# Recognition of a DUF7344 domain-containing protein by a nanobody

A surface that mixes carboxylates with nonpolar side chains poses a double problem: a binder must cover the nonpolar groups without stripping water from charges it cannot compensate. The site on this DUF7344 domain-containing protein was such a surface, with aspartates and glutamates lying among leucines and tyrosines, mostly on helices and loops.

Target sequence: MKYGDDMTPQARTPDDTDTGTDEIPSTTLFAMFANERRQQILAYLIRRPGDVLLGDLAEYIAINEGNATQEWYERICTDLYHSHLPQMRDCGLVTYDLETEAISLSVERGVLSPYLELTTNV

Starting nanobody sequence: EVQLVESGGGLVQPGGSLRLSCAASGFFEVFYAMGWFRQAPGQEREFVAAIRGSGGRTDYSDSAEGRFTISRDNAKNTVYLQMNSLKPEDTGVYFCARTDSNGGRIEWAVWGQGTQVTVSS

Predicted complex (target, then binder):
Amino acid sequence: MKYGDDMTPQARTPDDTDTGTDEIPSTTLFAMFANERRQQILAYLIRRPGDVLLGDLAEYIAINEGNATQEWYERICTDLYHSHLPQMRDCGLVTYDLETEAISLSVERGVLSPYLELTTNV
Amino acid sequence: EVQLVESGGGLVQPGGSLRLSCAASGFFEVFYAMGWFRQAPGQEREFVAAIRGSGGRTDYSDSAEGRFTISRDNAKNTVYLQMNSLKPEDTGVYFCARTDSNGGRIEWAVWGQGTQVTVSS
């Protein structure tokens, strides 16, 4: 009785395993990687298995940018807190807990590797 | 590298007050948690107070609640512990601490040398 071709539409719910609804669109990932500081954030987080503090991330960025002054560090902290981390959190790329100041990836590391390779300077 | 230096300890009578200071060197920012711990002779180091996050959320042990106030001055990279209504059981070495994530998880990882607080008549 099943004309089984009507099962292709959206009438079936998304996969209940959280796979299809948890994926970030590739256009969003590309937009996130189009910014040099967000590239550094993601490169740092990929190499860390656990939670990261914003202050440690900002220090990494300051050293990479060749400016380890307190004023530059504070600018990076402000930029992370008000701009990059909220954007990355809103699209599901990271979690950011304001009470603990903890940051972690919300996606599998393999999702990010192709984009990091595309944005690496040669 | 960050280093923490405590000051402000001393001898005080019961009911008195002291203000402890913790000066931080190196990179210091509101996005770390800072805290105070204490150790009485023959006892384990115990939590007293913490301040964390850009909003300056504070947490206190039961014994500190209502008598002690932790605060932070970001311009001076300094954390304070105002201790009022001191009791003999508050006697001990008070340590300043900061979190980091260098060990793969968030821990109280940086410690000062401590400052002695003695409450006796």

All structures and binding effects described here were predicted by a model, not observed in experiments. Residues are numbered sequentially along each chain, without an antibody numbering scheme. Each step was compared with the baseline, the best design up to that point.

## 1. D100Y

The replacement D100Y, in CDR3, was disfavored by the calculation. Binder Asp100 had only grazed target Leu53 and Asp56, and the tyrosine variant could not be placed reliably. The ring may have been hard to accommodate, but the sparse original contacts did not establish a cause.

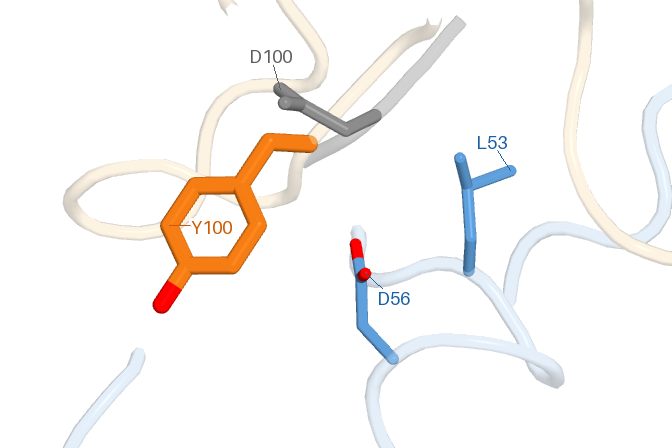
D100Y beside target Leu53 and Asp56, with the old side chain gray, the new one orange and target residues blue. The close-ups each come from a single predicted structure, whose polar contacts are dashed; the text goes by what most predictions agree on, which may be fewer bonds.

## 2. N102I

The calculation strongly disfavored N102I, also in CDR3. Binder Asn102 had made marginal contact with target Asp56, and no dependable arrangement emerged with isoleucine. A branched hydrocarbon was plausibly a poor neighbor for that carboxylate.

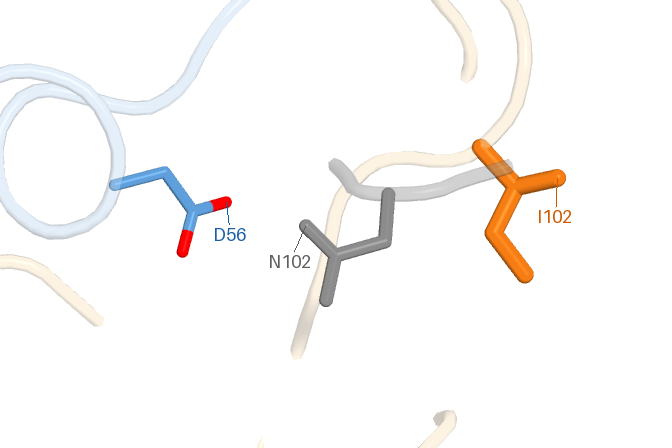
N102I near target Asp56, with the variant laid onto the baseline pose.

## 3. I106F

Another CDR3 replacement, I106F, was heavily disfavored. Binder Ile106 had rested against target Asp51, Leu53 and Ala102, whereas the position of the phenylalanine variant was uncertain. Since both side chains are nonpolar, the result suggested a requirement for size or shape.

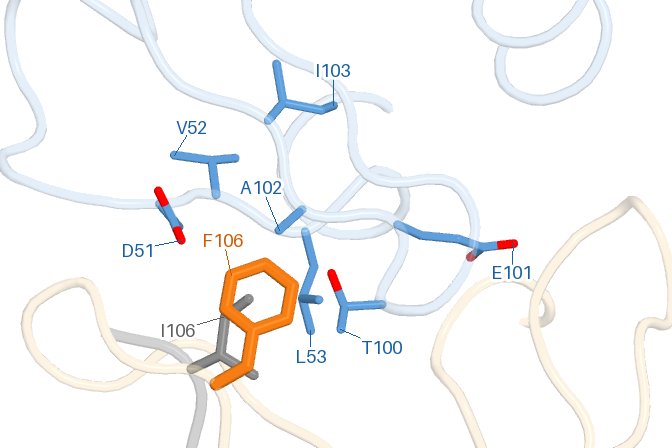
I106F among target residues including Asp51, Leu53 and Ala102.

## 4. Y32L and R52Y

Together, Y32L in CDR1 and R52Y in CDR2 were strongly disfavored. Binder Tyr32 had covered target Leu53, Gly55 and Asp56, hydrogen-bonding to the backbone of the last two and to the Asp56 side chain. Binder Arg52 had only brushed target Glu99.

The variant gave no trustworthy complex. Leucine lacked the tyrosine hydroxyl, and the second replacement removed a positive charge near an acid, so either could have been responsible.

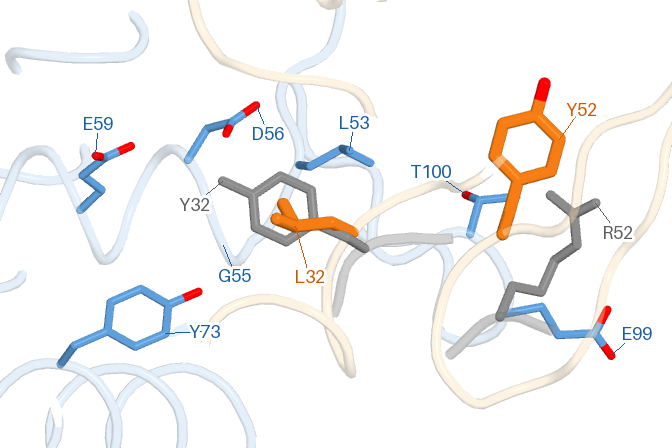
Y32L and R52Y with target residues including Leu53, Gly55, Asp56 and Glu99.

## 5. F28W

F28W, in CDR1, was favored by the calculation and entered the baseline. Binder Trp28 kept the backbone hydrogen bond that Phe28 had made to target Gln70. That bond required neither ring, so the contacts left the gain unexplained.

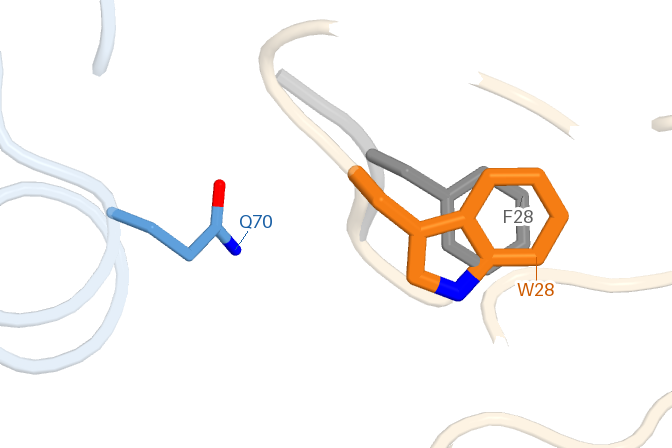
F28W beside target Gln70.

## 6. Y32V and G53K

Pairing Y32V in CDR1 with G53K in CDR2 was disfavored by a wide margin. Valine could not reproduce the hydrogen bonds from the binder's Tyr32 side chain around target Gly55 and Asp56. Binder Gly53 had lain just within reach of target Glu101, where lysine offered an opposite charge but also more bulk and less backbone freedom. The variant was not reliably positioned, and the two effects could not be separated.

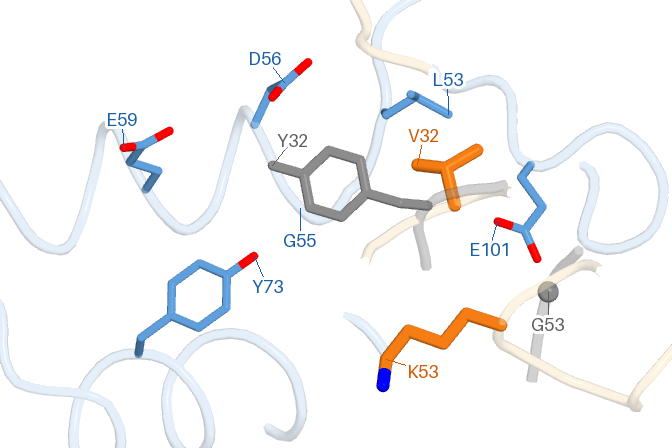
Y32V and G53K overlaid on the baseline pose, near target Gly55, Asp56 and Glu101.

## 7. D100K

The calculation was essentially indifferent to D100K, and the baseline kept its aspartate. Binder Asp100 had sat near the like charge of target Asp56, while Lys100 only skimmed that residue and Leu53. Elsewhere, binder Arg98 gained a salt bridge to target Asp56, binder Ser101 packed against the same acid, and binder Tyr32 gained a hydrogen bond to target Tyr73. Apparently better charge matching thus brought no clear gain in predicted binding.

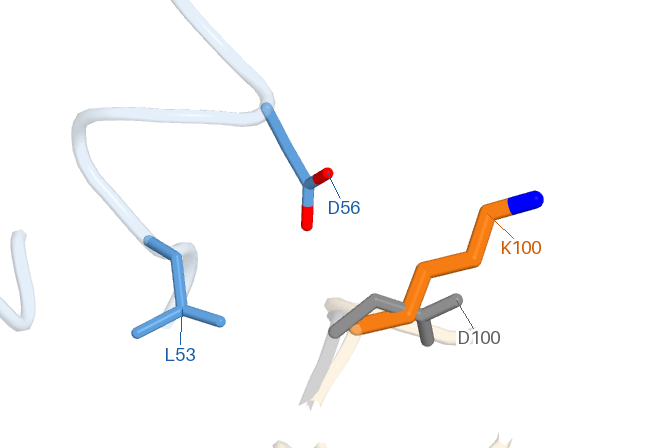
D100K beside target Leu53 and Asp56.

## 8. S101Y

S101Y, in CDR3, was sharply disfavored. Binder Ser101 had nestled against target Val52 and hydrogen-bonded to the Leu53 backbone, while engaging Asp56 through both its hydroxyl and its own backbone. With tyrosine, the model found no convincing fit. Its hydroxyl sits much farther from the main chain and probably could not serve this compact network.

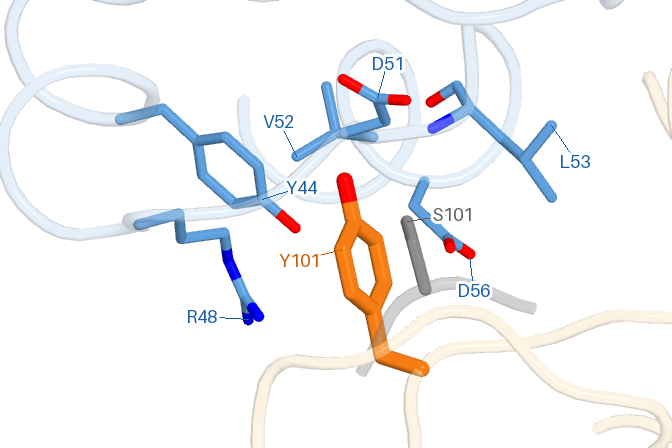
S101Y superimposed on the baseline pose, with target Val52, Leu53 and Asp56 among the residues drawn.

## 9. N102I

Tried again, now alongside Trp28, N102I remained strongly disfavored. Binder Asn102 had lightly touched target Tyr44 and Asp56, and the variant again lacked a reliable placement. The repeat showed that a position with little direct contact could still be sensitive to replacement.

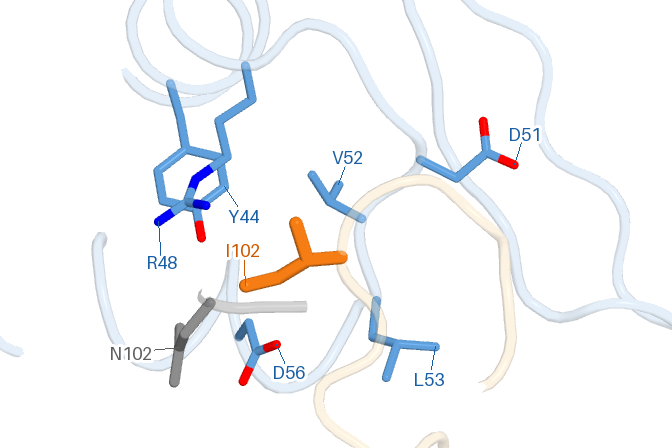
N102I laid onto the baseline pose, near target Tyr44, Arg48 and Asp56.

## 10. E29D and S101T

The calculation heavily disfavored the combination of E29D in CDR1 and S101T in CDR3. Binder Glu29 had lain against target Tyr73 and Cys77, despite the nearby negative charge of Glu74, and the shorter aspartate may have lost that reach. Threonine kept a hydroxyl but added a methyl group that could have crowded the bonds to target Leu53 and Asp56. No dependable structure resulted, and neither conservative replacement could be blamed individually.

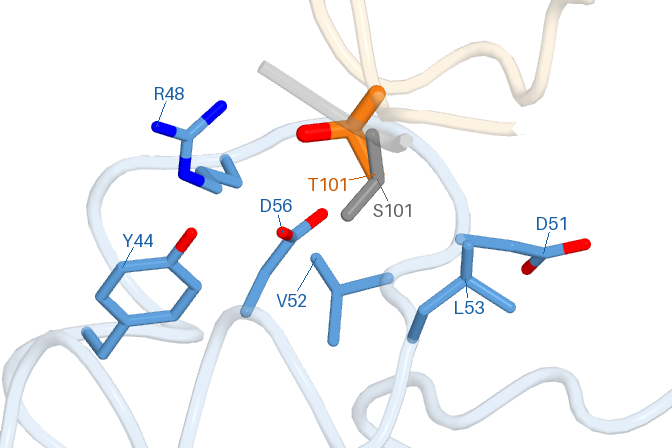
S101T on the baseline pose, near target Val52, Leu53 and Asp56.

## 11. F31M

On its own, the CDR1 replacement F31M was strongly disfavored. Binder Phe31 had occupied a largely nonpolar patch formed by target Leu54, Cys77 and Tyr81. The geometry with methionine was uncertain, but a flexible thioether presumably matched this patch less well than a broad, rigid ring.

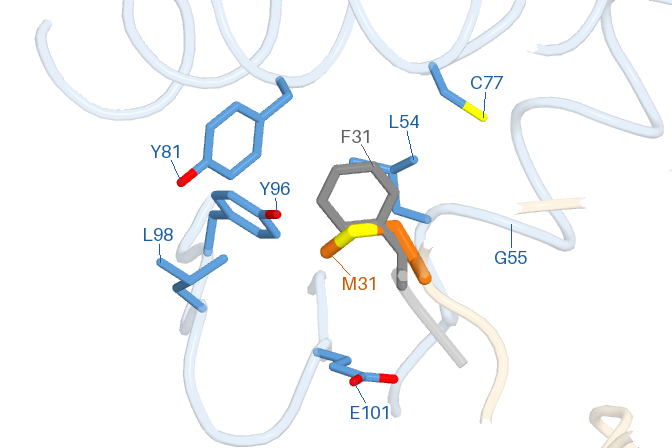
F31M with target residues including Leu54, Cys77 and Tyr81.

## 12. F27R and S101D

F27R in CDR1 and S101D in CDR3 were jointly disfavored by a large margin. Binder Phe27 had packed against target Glu59, Ala68, Gln70 and Tyr73, and binder Ser101 had hydrogen-bonded to target Asp56. The variant could not be modelled with confidence. Losing the ring, placing a carboxylate beside Asp56, or both might have accounted for the result.

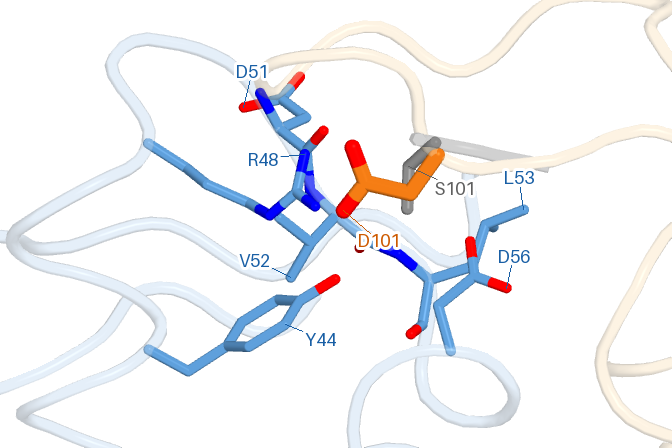
S101D overlaid on the baseline pose, beside target Val52, Leu53 and Asp56.

## 13. S54P

The calculation favored S54P in CDR2, and it joined F28W in the baseline. Binder Ser54 had hydrogen-bonded to target Tyr81 and, through its backbone, to Glu101. Proline gave up both bonds and packed against Tyr81, while binder Gly104 gained a main-chain hydrogen bond to the backbone of target Asp51. Proline often sits well against aromatic rings, and it may also have stiffened the loop in a useful shape.

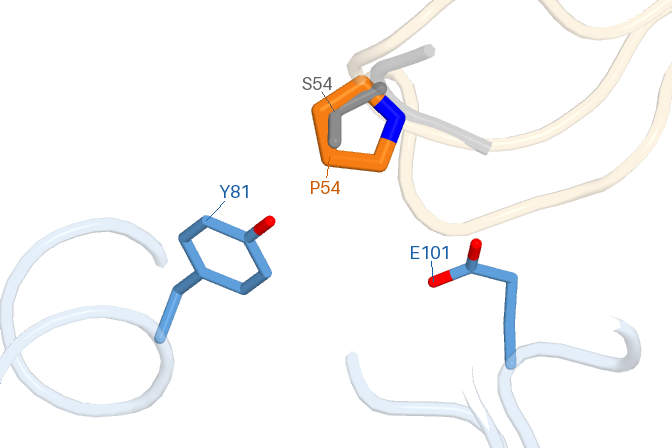
S54P beside target Tyr81 and Glu101.

## 14. Y32H and N102K

Y32H in CDR1 and N102K in CDR3 were favored as a pair, and both were carried forward. Binder His32 retained only the packing against target Gly55, losing the other contacts of tyrosine, including its hydrogen bonds. At binder position 102, a backbone hydrogen bond to target Arg48 gave way to packing against Asp56 and a salt bridge with Glu59. Hydrogen bonds from binder Arg57 and Gly104 to the target backbone, at Leu98 and Asp51 respectively, also disappeared.

The new ion pair may have outweighed these losses, but neither replacement was tested alone.

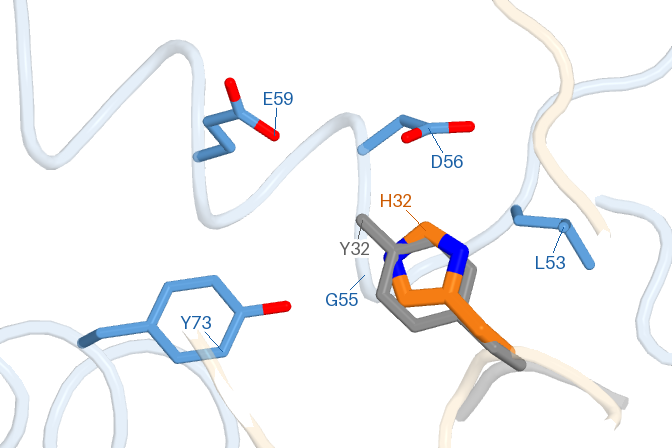
Y32H with target Leu53, Gly55, Asp56, Glu59 and Tyr73.

## 15. F27W

In CDR1, F27W was disfavored by the calculation. Binder Phe27 had contacted target Glu59, Ala62, Ala68, Thr69, Gln70 and Tyr73. Tryptophan added a hydrogen bond to the Ala68 backbone but no longer packed against Thr69 or Gln70. The extra bond apparently did not repay the altered fit.

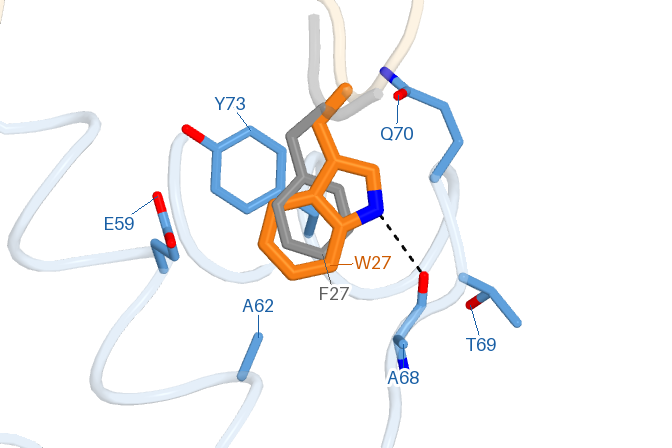
F27W among target Glu59, Ala62, Ala68, Thr69, Gln70 and Tyr73.

## The resulting design and the preferences of the site

The best design was that of step 14, carrying F28W, Y32H, S54P and N102K. The calculation strongly favored it over the start, and its interface was predicted with confidence.

Final nanobody sequence: EVQLVESGGGLVQPGGSLRLSCAASGFWEVFHAMGWFRQAPGQEREFVAAIRGPGGRTDYSDSAEGRFTISRDNAKNTVYLQMNSLKPEDTGVYFCARTDSKGGRIEWAVWGQGTQVTVSS

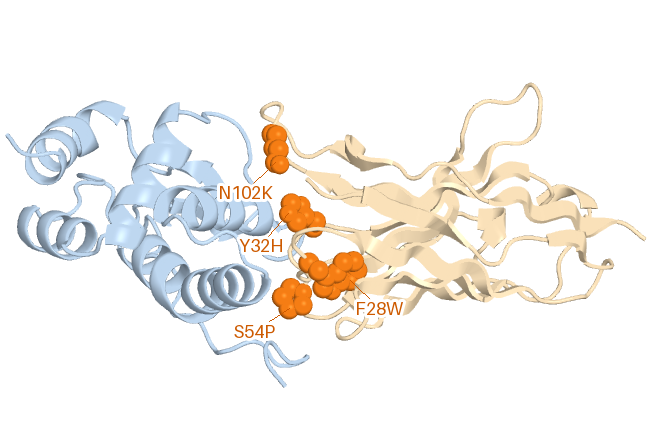
The whole final complex, with the target pale blue, the binder pale orange and side chains that differ from the start shown as orange spheres.

For packing, the predictions favored particular shapes: binder Phe27 against target Ala62, Ala68 and Tyr73, binder Phe31 against target Leu54, Cys77 and Tyr81, and binder Ile106 against target Leu53 and Ala102. Proline was preferred to serine at binder position 54, beside target Tyr81, and tryptophan to phenylalanine at position 28, for no evident structural reason.

Near target Asp56 and Glu59, the predictions favored keeping the binder's small, hydrogen-bonding Ser101 and adding the salt-bridging Lys102 together with His32. They weighed against tyrosine at binder position 100, isoleucine at 102, a bulky ring at 101 or 106, methionine at 31 and tryptophan at 27. Across the site, they appeared to favor a close fit over simply adding hydrogen bonds or opposite charges.